Side-chain substitutions in a minibinder against an STI1 domain-containing protein

The target is an STI1 domain-containing protein from Dikarya.

Target sequence: MESMLMYETTVKGYIRKSNVLFAMRDYTKAIEAIQEASDHDEDHKHTSEIQQQEHKCQQALFTQRSGENEEETLQRAMRDPEVANIMNDPVMQQILQQAQGNPSALQDHMKNPGVRQKIMKLVNAGIIKTR

Starting binder sequence: SDEDEAEIRQAKMLIQLRLLEIILFALEAEENGEDASEEVERLLRNYEAGEARAIDRMPISERVKRRAKRILREIARRFRRSMRR

The predicted pose of the binder on its target:
Amino acid sequence: MESMLMYETTVKGYIRKSNVLFAMRDYTKAIEAIQEASDHDEDHKHTSEIQQQEHKCQQALFTQRSGENEEETLQRAMRDPEVANIMNDPVMQQILQQAQGNPSALQDHMKNPGVRQKIMKLVNAGIIKTR
Amino acid sequence: SDEDEAEIRQAKMLIQLRLLEIILFALEAEENGEDASEEVERLLRNYEAGEARAIDRMPISERVKRRAKRILREIARRFRRSMRR
């Protein structure tokens, strides 16, 4: 009972955080917060609200980055020290090496929340294309 | 040379990262029980052409470009083999 109430409060907390960050024009942090809400929404009780907020954040990021070429994207993304650390991480290099010859190895690594968060960071920065 | 190896490492990392989109697409299709082999092959051909053009535009020597393109072909070939039954 208390655990279920605590989960509900956590999901709503991340949604609220995302909305505040969006209002502050920090769309990168806003999308990260709504992705955290999604990770905690185990009962899928907030699916529609989370999807709407994530879409809004993605559109704002797309608009903010409109017209960037690949070089500009990389230069902008690398200004974030966390992105730079991921790009130089030998563990990430090993995971990528395994995945190119064995895609299911990527799926196994994605079970690790730390690995999943690093990959999502690169997606949100625009280094990994989702189209 | 040491400069060549650094340039090659950077190119390889980007090649590998940009392949992840196709890997994730293929895994999602498999999870959904869908046969996406034609779409994966189409995506892979577009990826190979796009990455080869990106390498040609880099301010690096022709020697490094040739080696980066070999790495691209090896990665794509290895991925194609992994997608066969």

All structures and outcomes here are computed predictions, untested by experiment.

The first mutant combines Q16→A and R18→F on the binder's first helix. Q16 lies against target L96 and hydrogen-bonds to target Q97 and Q100, while R18 only grazes target E70 and I127. This variant is predicted to be a much weaker binder than the starting design, which remains the incumbent. It has no reliable placement on the target. The lost hydrogen bonds may matter, but either substitution could be responsible.

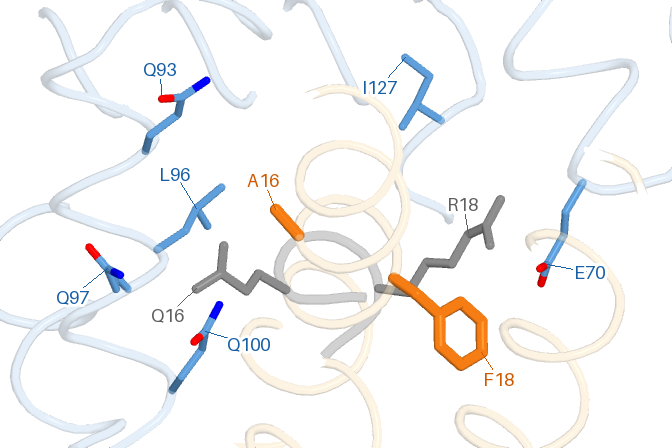
Q16→A and R18→F near target E70, L96, Q97 and Q100, with old side chains gray, new ones orange and target residues blue. Here and below, any dashes link polar atoms that lie close in one sampled model; the text counts only contacts that most of the models share.

Next come M13→Q and R18→I. Binder M13 nestles against target M87, Q93 and L96, and R18 sits at the fringe by target E70 and I127. In the prediction, the pair appears to impair binding severely, leaving no well-defined complex. A polar amide probably suits those greasy neighbours less well than methionine, although the arginine is lost too.

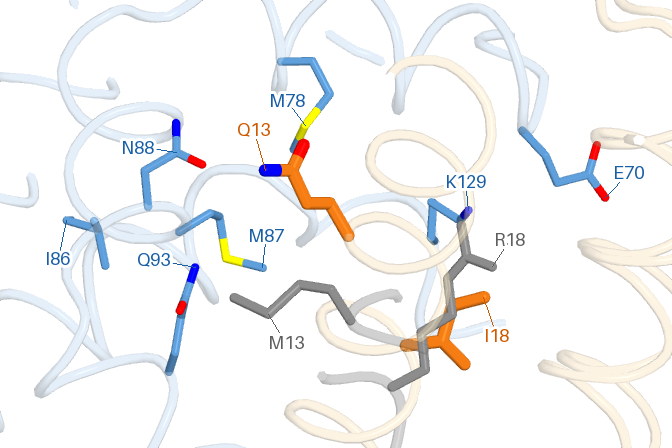
M13→Q and R18→I, with target residues including E70, M87 and Q93.

On the binder's third helix, R78→M and F79→V replace an arginine resting on target Q100 and G101 and a ring covering target P103. Here predicted binding suffers badly, and the binder finds no settled position. Aromatic rings sit well against proline, and valine may be too short to do that job, but its effect cannot be separated from that of the methionine.

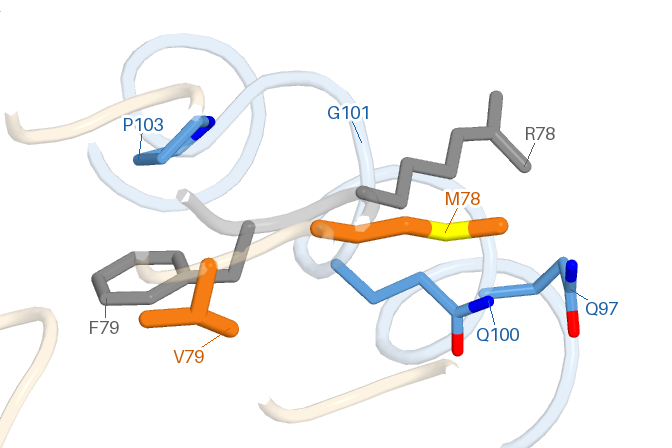
R78→M and F79→V beside target Q97, Q100, G101 and P103.

L17→F and L24→F enlarge two leucines on the binder's first helix. L17 contacts target M87, L96, L122 and I128, whereas L24 reaches only target L106. Computationally, this mutant binds more favorably than the incumbent and takes its place. F17 keeps the leucine's partners and adds target M92, and F24 extends to target M110 and I119. Binder L27 also gains target Q107, while binder E21 loses target T130. The rings seem to cover this hydrophobic surface more fully, though neither can be credited alone.

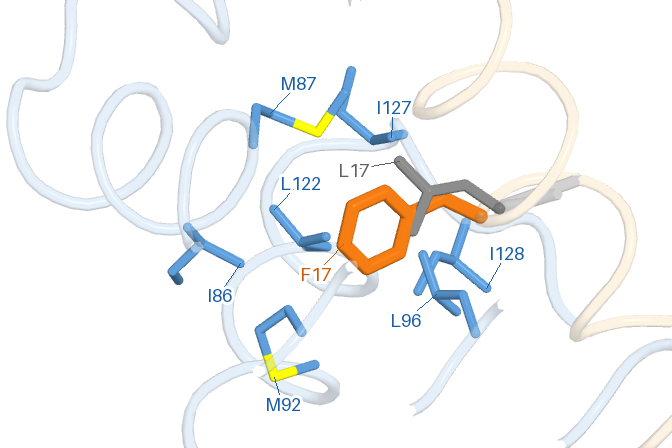
L17→F among target M87, M92, L96, L122 and I128.

With both phenylalanines carried forward, the next mutant adds Q16→I and R18→V. Binder Q16 now touches target L96 and hydrogen-bonds to target Q100, and R18 still brushes target E70 and I127. The variant is predicted to bind far more weakly than the incumbent and cannot be placed with confidence. Both new side chains are nonpolar and β-branched, so they may cost helix stability as well as polar interactions.

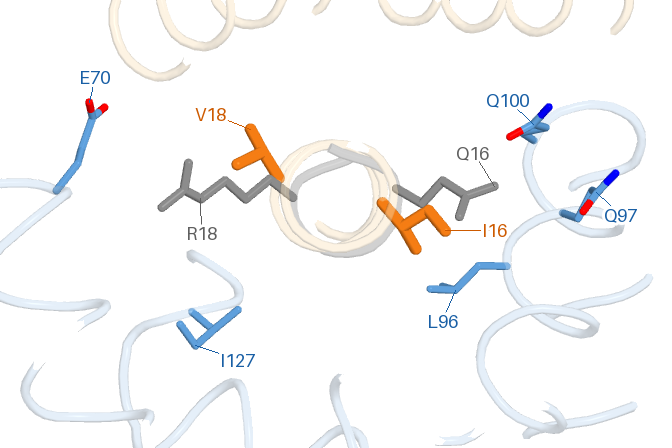
Q16→I and R18→V laid onto the earlier design's pose, near target E70, L96, Q100 and I127.

E28→W replaces a first-helix glutamate that forms a salt bridge with target R131. The substitution appears to impair modelled binding greatly. The tryptophan makes only glancing contact with that arginine, so a charge pair seems to have been traded for a large ring with little to bury itself against.

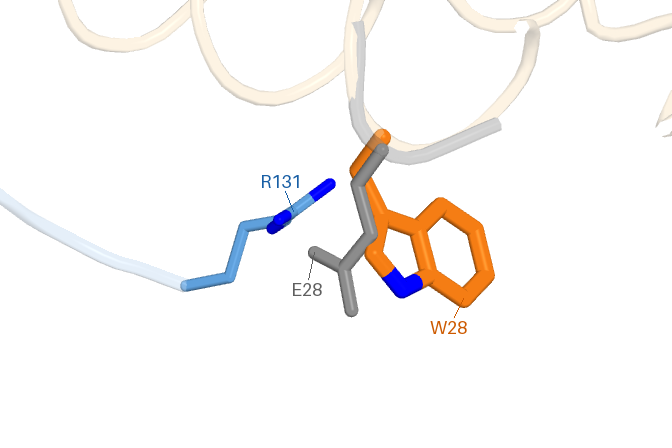
E28→W beside target R131.

R18→L changes only the binder arginine that skims target E70 and I127. On this substitution, predicted binding suffers heavily, and no dependable complex emerges. Such light contacts do not explain so large an effect, although attraction to the target glutamate is a possibility. Losing R18 could therefore account for much of the damage in the earlier double mutants that replace it.

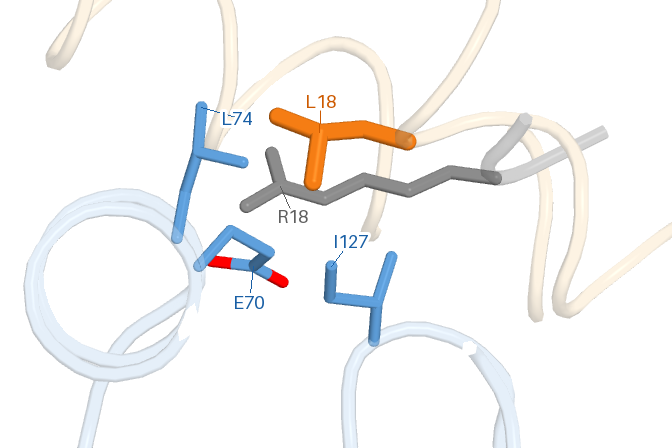
R18→L near target E70, L74 and I127.

R9→G and G50→L fall on the binder's first and second helices. R9 has no persistent partner, and G50 just approaches target E70. Computationally, the mutant binds less favorably than the incumbent. Neither new residue holds a target contact, though binder S82 gains one with target P103. The interface offers little explanation; perhaps glycine loosens the first helix or leucine crowds its neighbours.

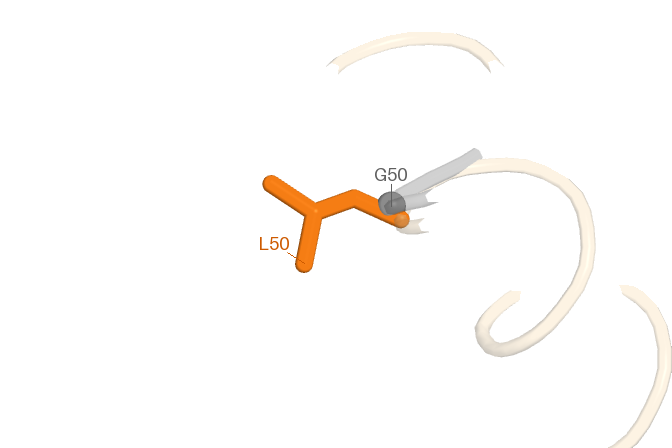
G50→L on the binder, with no target residue close enough to be drawn.

L20→Y and A54→H again span the first two helices. Binder L20 sits among target L96, L106 and I128, while A54 has marginal contact with target E70. This variant is expected to be a much weaker binder than the incumbent, and its position on the target is unresolved. Tyrosine may be too bulky and polar for the leucine's hydrophobic site, though the histidine could contribute.

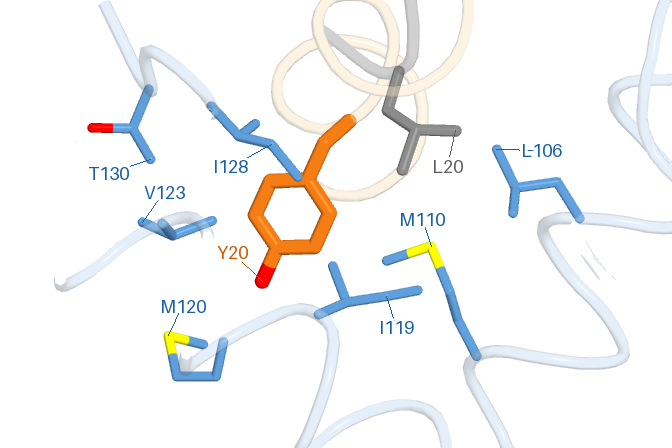
L20→Y with target residues including L106, M110, I119 and I128.

The next mutant pairs L14→K with the reversion F17→L. Binder L14 lies against target L74 and M87, and F17 against target M87, M92, L96, L122 and I128. Together they appear to weaken predicted binding sharply. Binder K14 and R18 both form salt bridges with target E70, while binder R57 loses its own. L17 gives up target M92 for I127, and binder I23 and F24 lose target L106 and M110, respectively. The new charge pairs apparently cannot repay the lost hydrophobic packing.

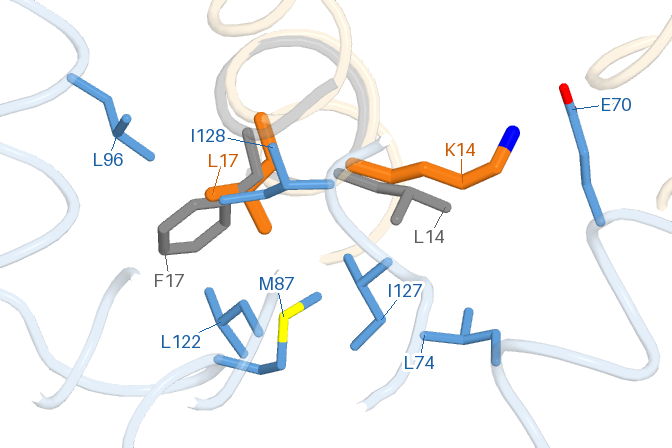
L14→K and F17→L near target E70, L74, M87, L96 and I128.

K12→Q alters a first-helix lysine that now only brushes target Q97. With this substitution, predicted binding improves, and the mutant becomes the incumbent. The glutamine touches that residue just as lightly, and binder R78 loses its packing against target Q100, so the contacts do not explain the gain.

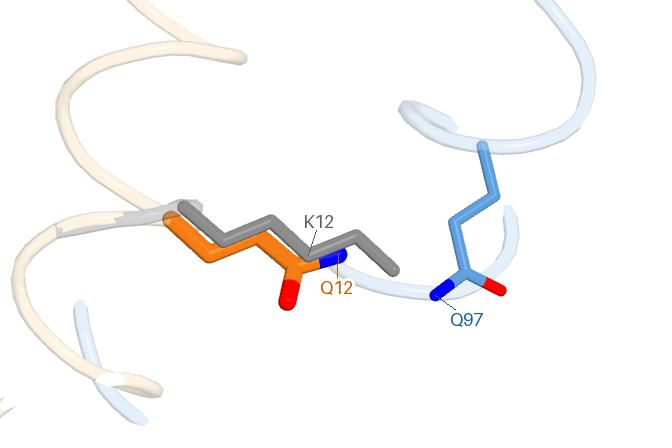
K12→Q beside target Q97.

Q16→N and E28→W are made on this new background, where binder Q16 leans on target L96 and E28 has no lasting partner. Computationally, the mutant compares very unfavorably with the incumbent and adopts no clear binding mode. Asparagine is a poor helix former, and the tryptophan has already proved costly alone. Since the incumbent manages without the E28 salt bridge, that earlier cost may partly reflect the ring itself.

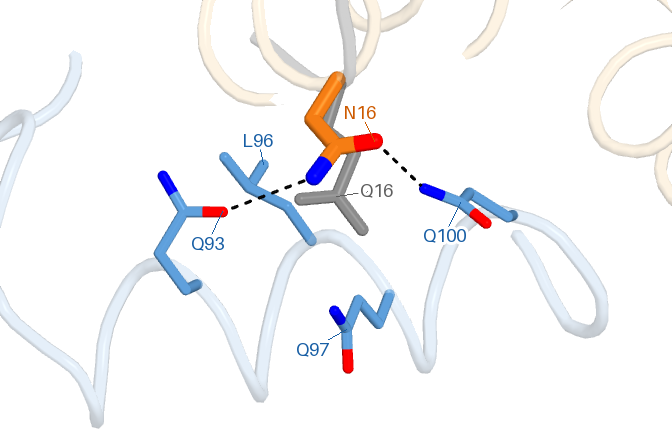
Q16→N near target Q93, L96, Q97 and Q100.

L20→M and R78→L replace the binder leucine that contacts target L96, L106 and I128 and the arginine that hydrogen-bonds to target Q100. The variant is predicted to be far weaker than the incumbent. M20 keeps the same partners, but L78 scarcely reaches target Q100 and G101. Elsewhere, binder Q16 and L19 gain contacts with target Q100, and binder R18 pairs with target E70. The missing arginine hydrogen bond or methionine's greater flexibility may outweigh these additions.

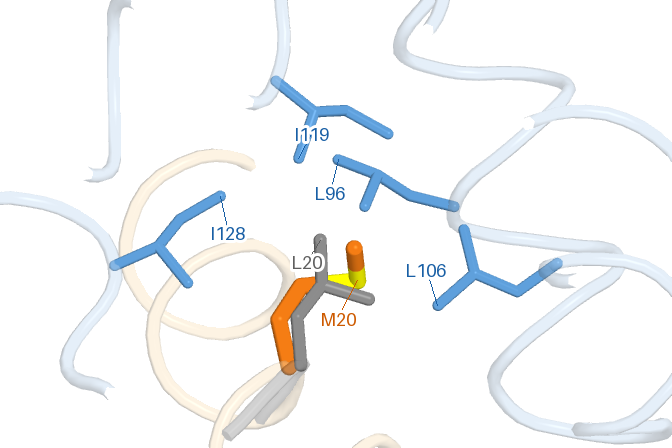
L20→M among target L96, L106, I119 and I128.

F17→A and R18→G change adjacent binder residues, the ring seated among target M87, M92, L96, L122 and I128 and the arginine bordering target E70 and I127. In the model, they appear to impair binding profoundly, with no credible docked arrangement. Alanine presumably leaves the hydrophobic site unfilled, while glycine removes a charge and may weaken the helix.

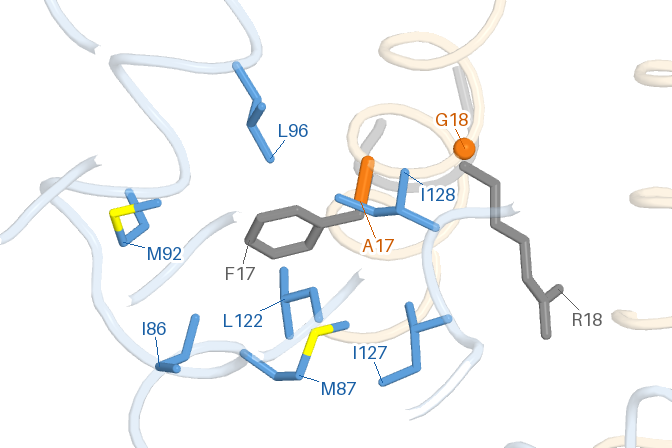
F17→A and R18→G with target M87, M92, L96, L122 and I128.

L27→A and F79→R involve binder residues that meet target P103 from the first and third helices, with L27 also touching target Q107. For this pair, predicted binding suffers greatly, and the binder's placement becomes uncertain. A likely reason is that the proline loses hydrophobic cover from both helices at once.

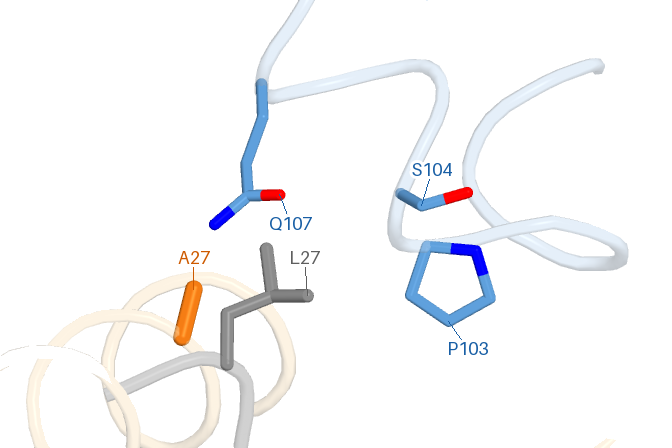
L27→A laid onto the earlier design's pose, beside target P103, S104 and Q107.

Q16→S comes with E51→Q on the second helix. Binder Q16 rests against target L96, and E51 has no stable target contact. Computationally, this mutant binds more favorably than the incumbent, and both substitutions are carried forward. S16 keeps target L96 and hydrogen-bonds to target Q100, while Q51 lightly touches target E70. Binder R18 gains a salt bridge to that glutamate, and binder R78 again lies against target Q100. Serine may fit its site more neatly, and neutralizing position 51 may ease repulsion from target E70, but neither effect is isolated.

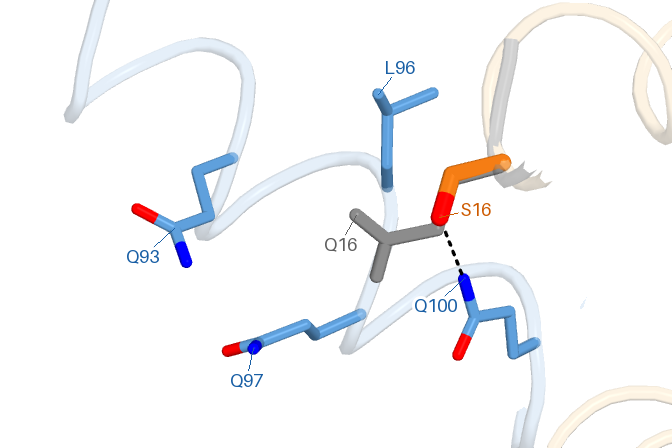
Q16→S near target Q93, L96, Q97 and Q100.

L27→M replaces a binder leucine now in contact with target P103, L106 and Q107. This variant is predicted to be a much weaker binder than the incumbent. Methionine retains target L106 and Q107 but loses the proline, which suggests that leucine's branched shape matters here beyond simple hydrophobicity.

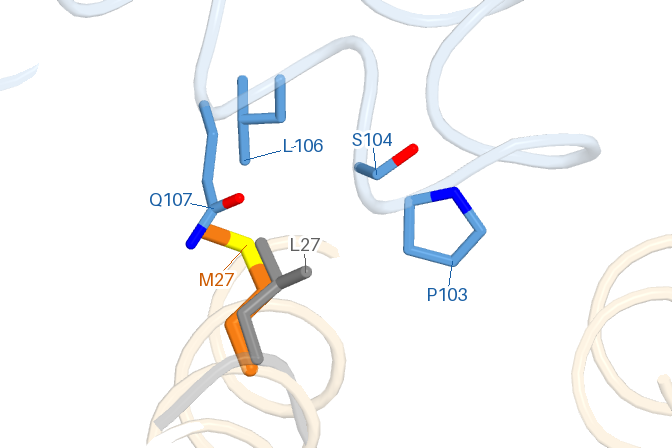
L27→M beside target P103, S104, L106 and Q107.

S16→D and S82→I exchange two binder serines. S16 touches target L96 and hydrogen-bonds to target Q100, while S82, on the third helix, lies against target G101 and P103. The pair appears to impair predicted binding severely, and no convincing complex forms. A carboxylate may be unwelcome beside the target leucine, or isoleucine too large for the close approach to the glycine and proline.

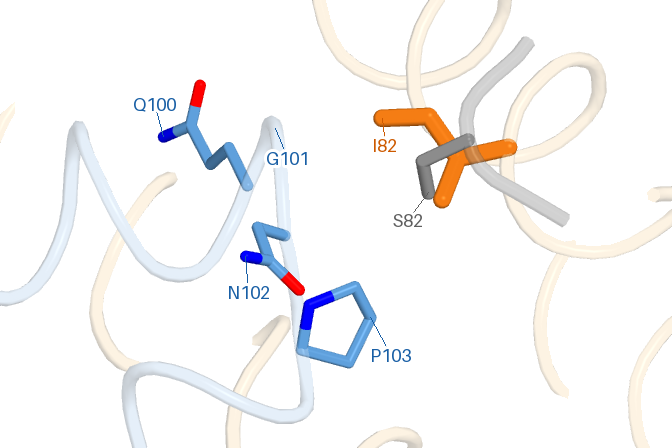
S82→I near target Q100, G101, N102 and P103.

Q10→R and F17→I both lie on the binder's first helix. Q10 skims target M78, M87 and N88, and F17 contacts target I86, M87, M92, L96, L122 and I128. In this case predicted binding suffers, and the incumbent stands. R10 finds no steady partner, and I17 loses target I86, M92 and L96. Binder L20, I23 and F24 also shed hydrophobic contacts, although binder L19 gains target Q100 and binder E21 hydrogen-bonds to the backbone of target K129. Isoleucine probably underfills the ring's site, though the arginine may share the blame.

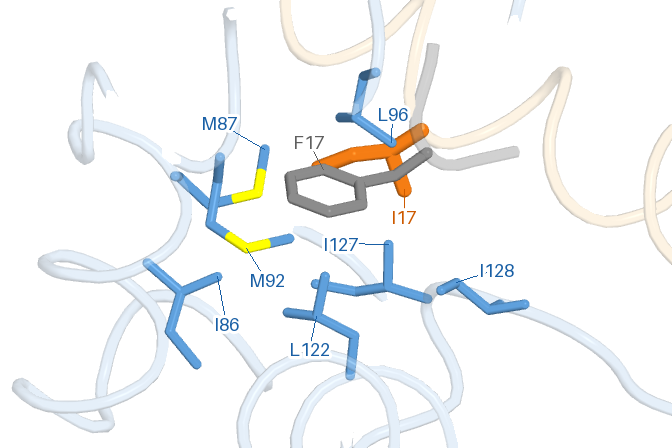
F17→I among target I86, M87, M92, L96, L122 and I128.

The best design overall carries K12→Q, Q16→S, L17→F, L24→F and E51→Q. It is predicted to bind far better than the starting design, with a confidently modelled interface.

Final binder sequence: SDEDEAEIRQAQMLISFRLLEIIFFALEAEENGEDASEEVERLLRNYEAGQARAIDRMPISERVKRRAKRILREIARRFRRSMRR

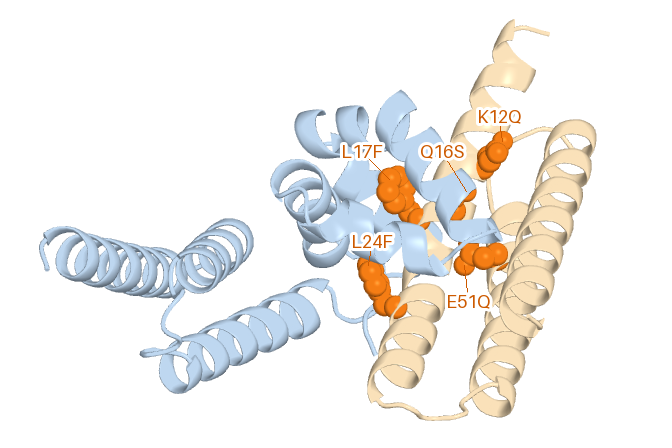
The whole final complex, with the target pale blue, the binder pale orange and side chains that differ from the start as orange spheres.

Against this target, the predictions favor a broad hydrophobic face on the binder's first helix. Binder M13, L14 and F17 gather around target M87, with M13 and F17 also reaching target M92 and L96. Binder L20, I23 and F24 continue the face toward target L106, M110 and I119. Phenylalanines are favored together at binder positions 17 and 24, and leucine is preferred over methionine at 27. Target P103 is best kept enclosed by binder I23, L27, F79 and a small residue such as S82.

Around that core, the predictions favor serine at binder position 16 and arginine at 78, both hydrogen-bonding to target Q100. Near target E70 they favor binder R18 and a neutral glutamine at 51, the latter tested only alongside S16. Glutamine is also preferred to lysine at binder position 12, for no evident structural reason.

The clearest things to avoid in the binder, each predicted from a single substitution, are trading R18 for leucine, placing tryptophan at 28 and placing methionine at 27. The double mutants argue, less directly, against any other loss of R18, against shrinking F17 or replacing L20, R78 or F79, and against putting polar or charged side chains into the hydrophobic face, even where they bring a new salt bridge.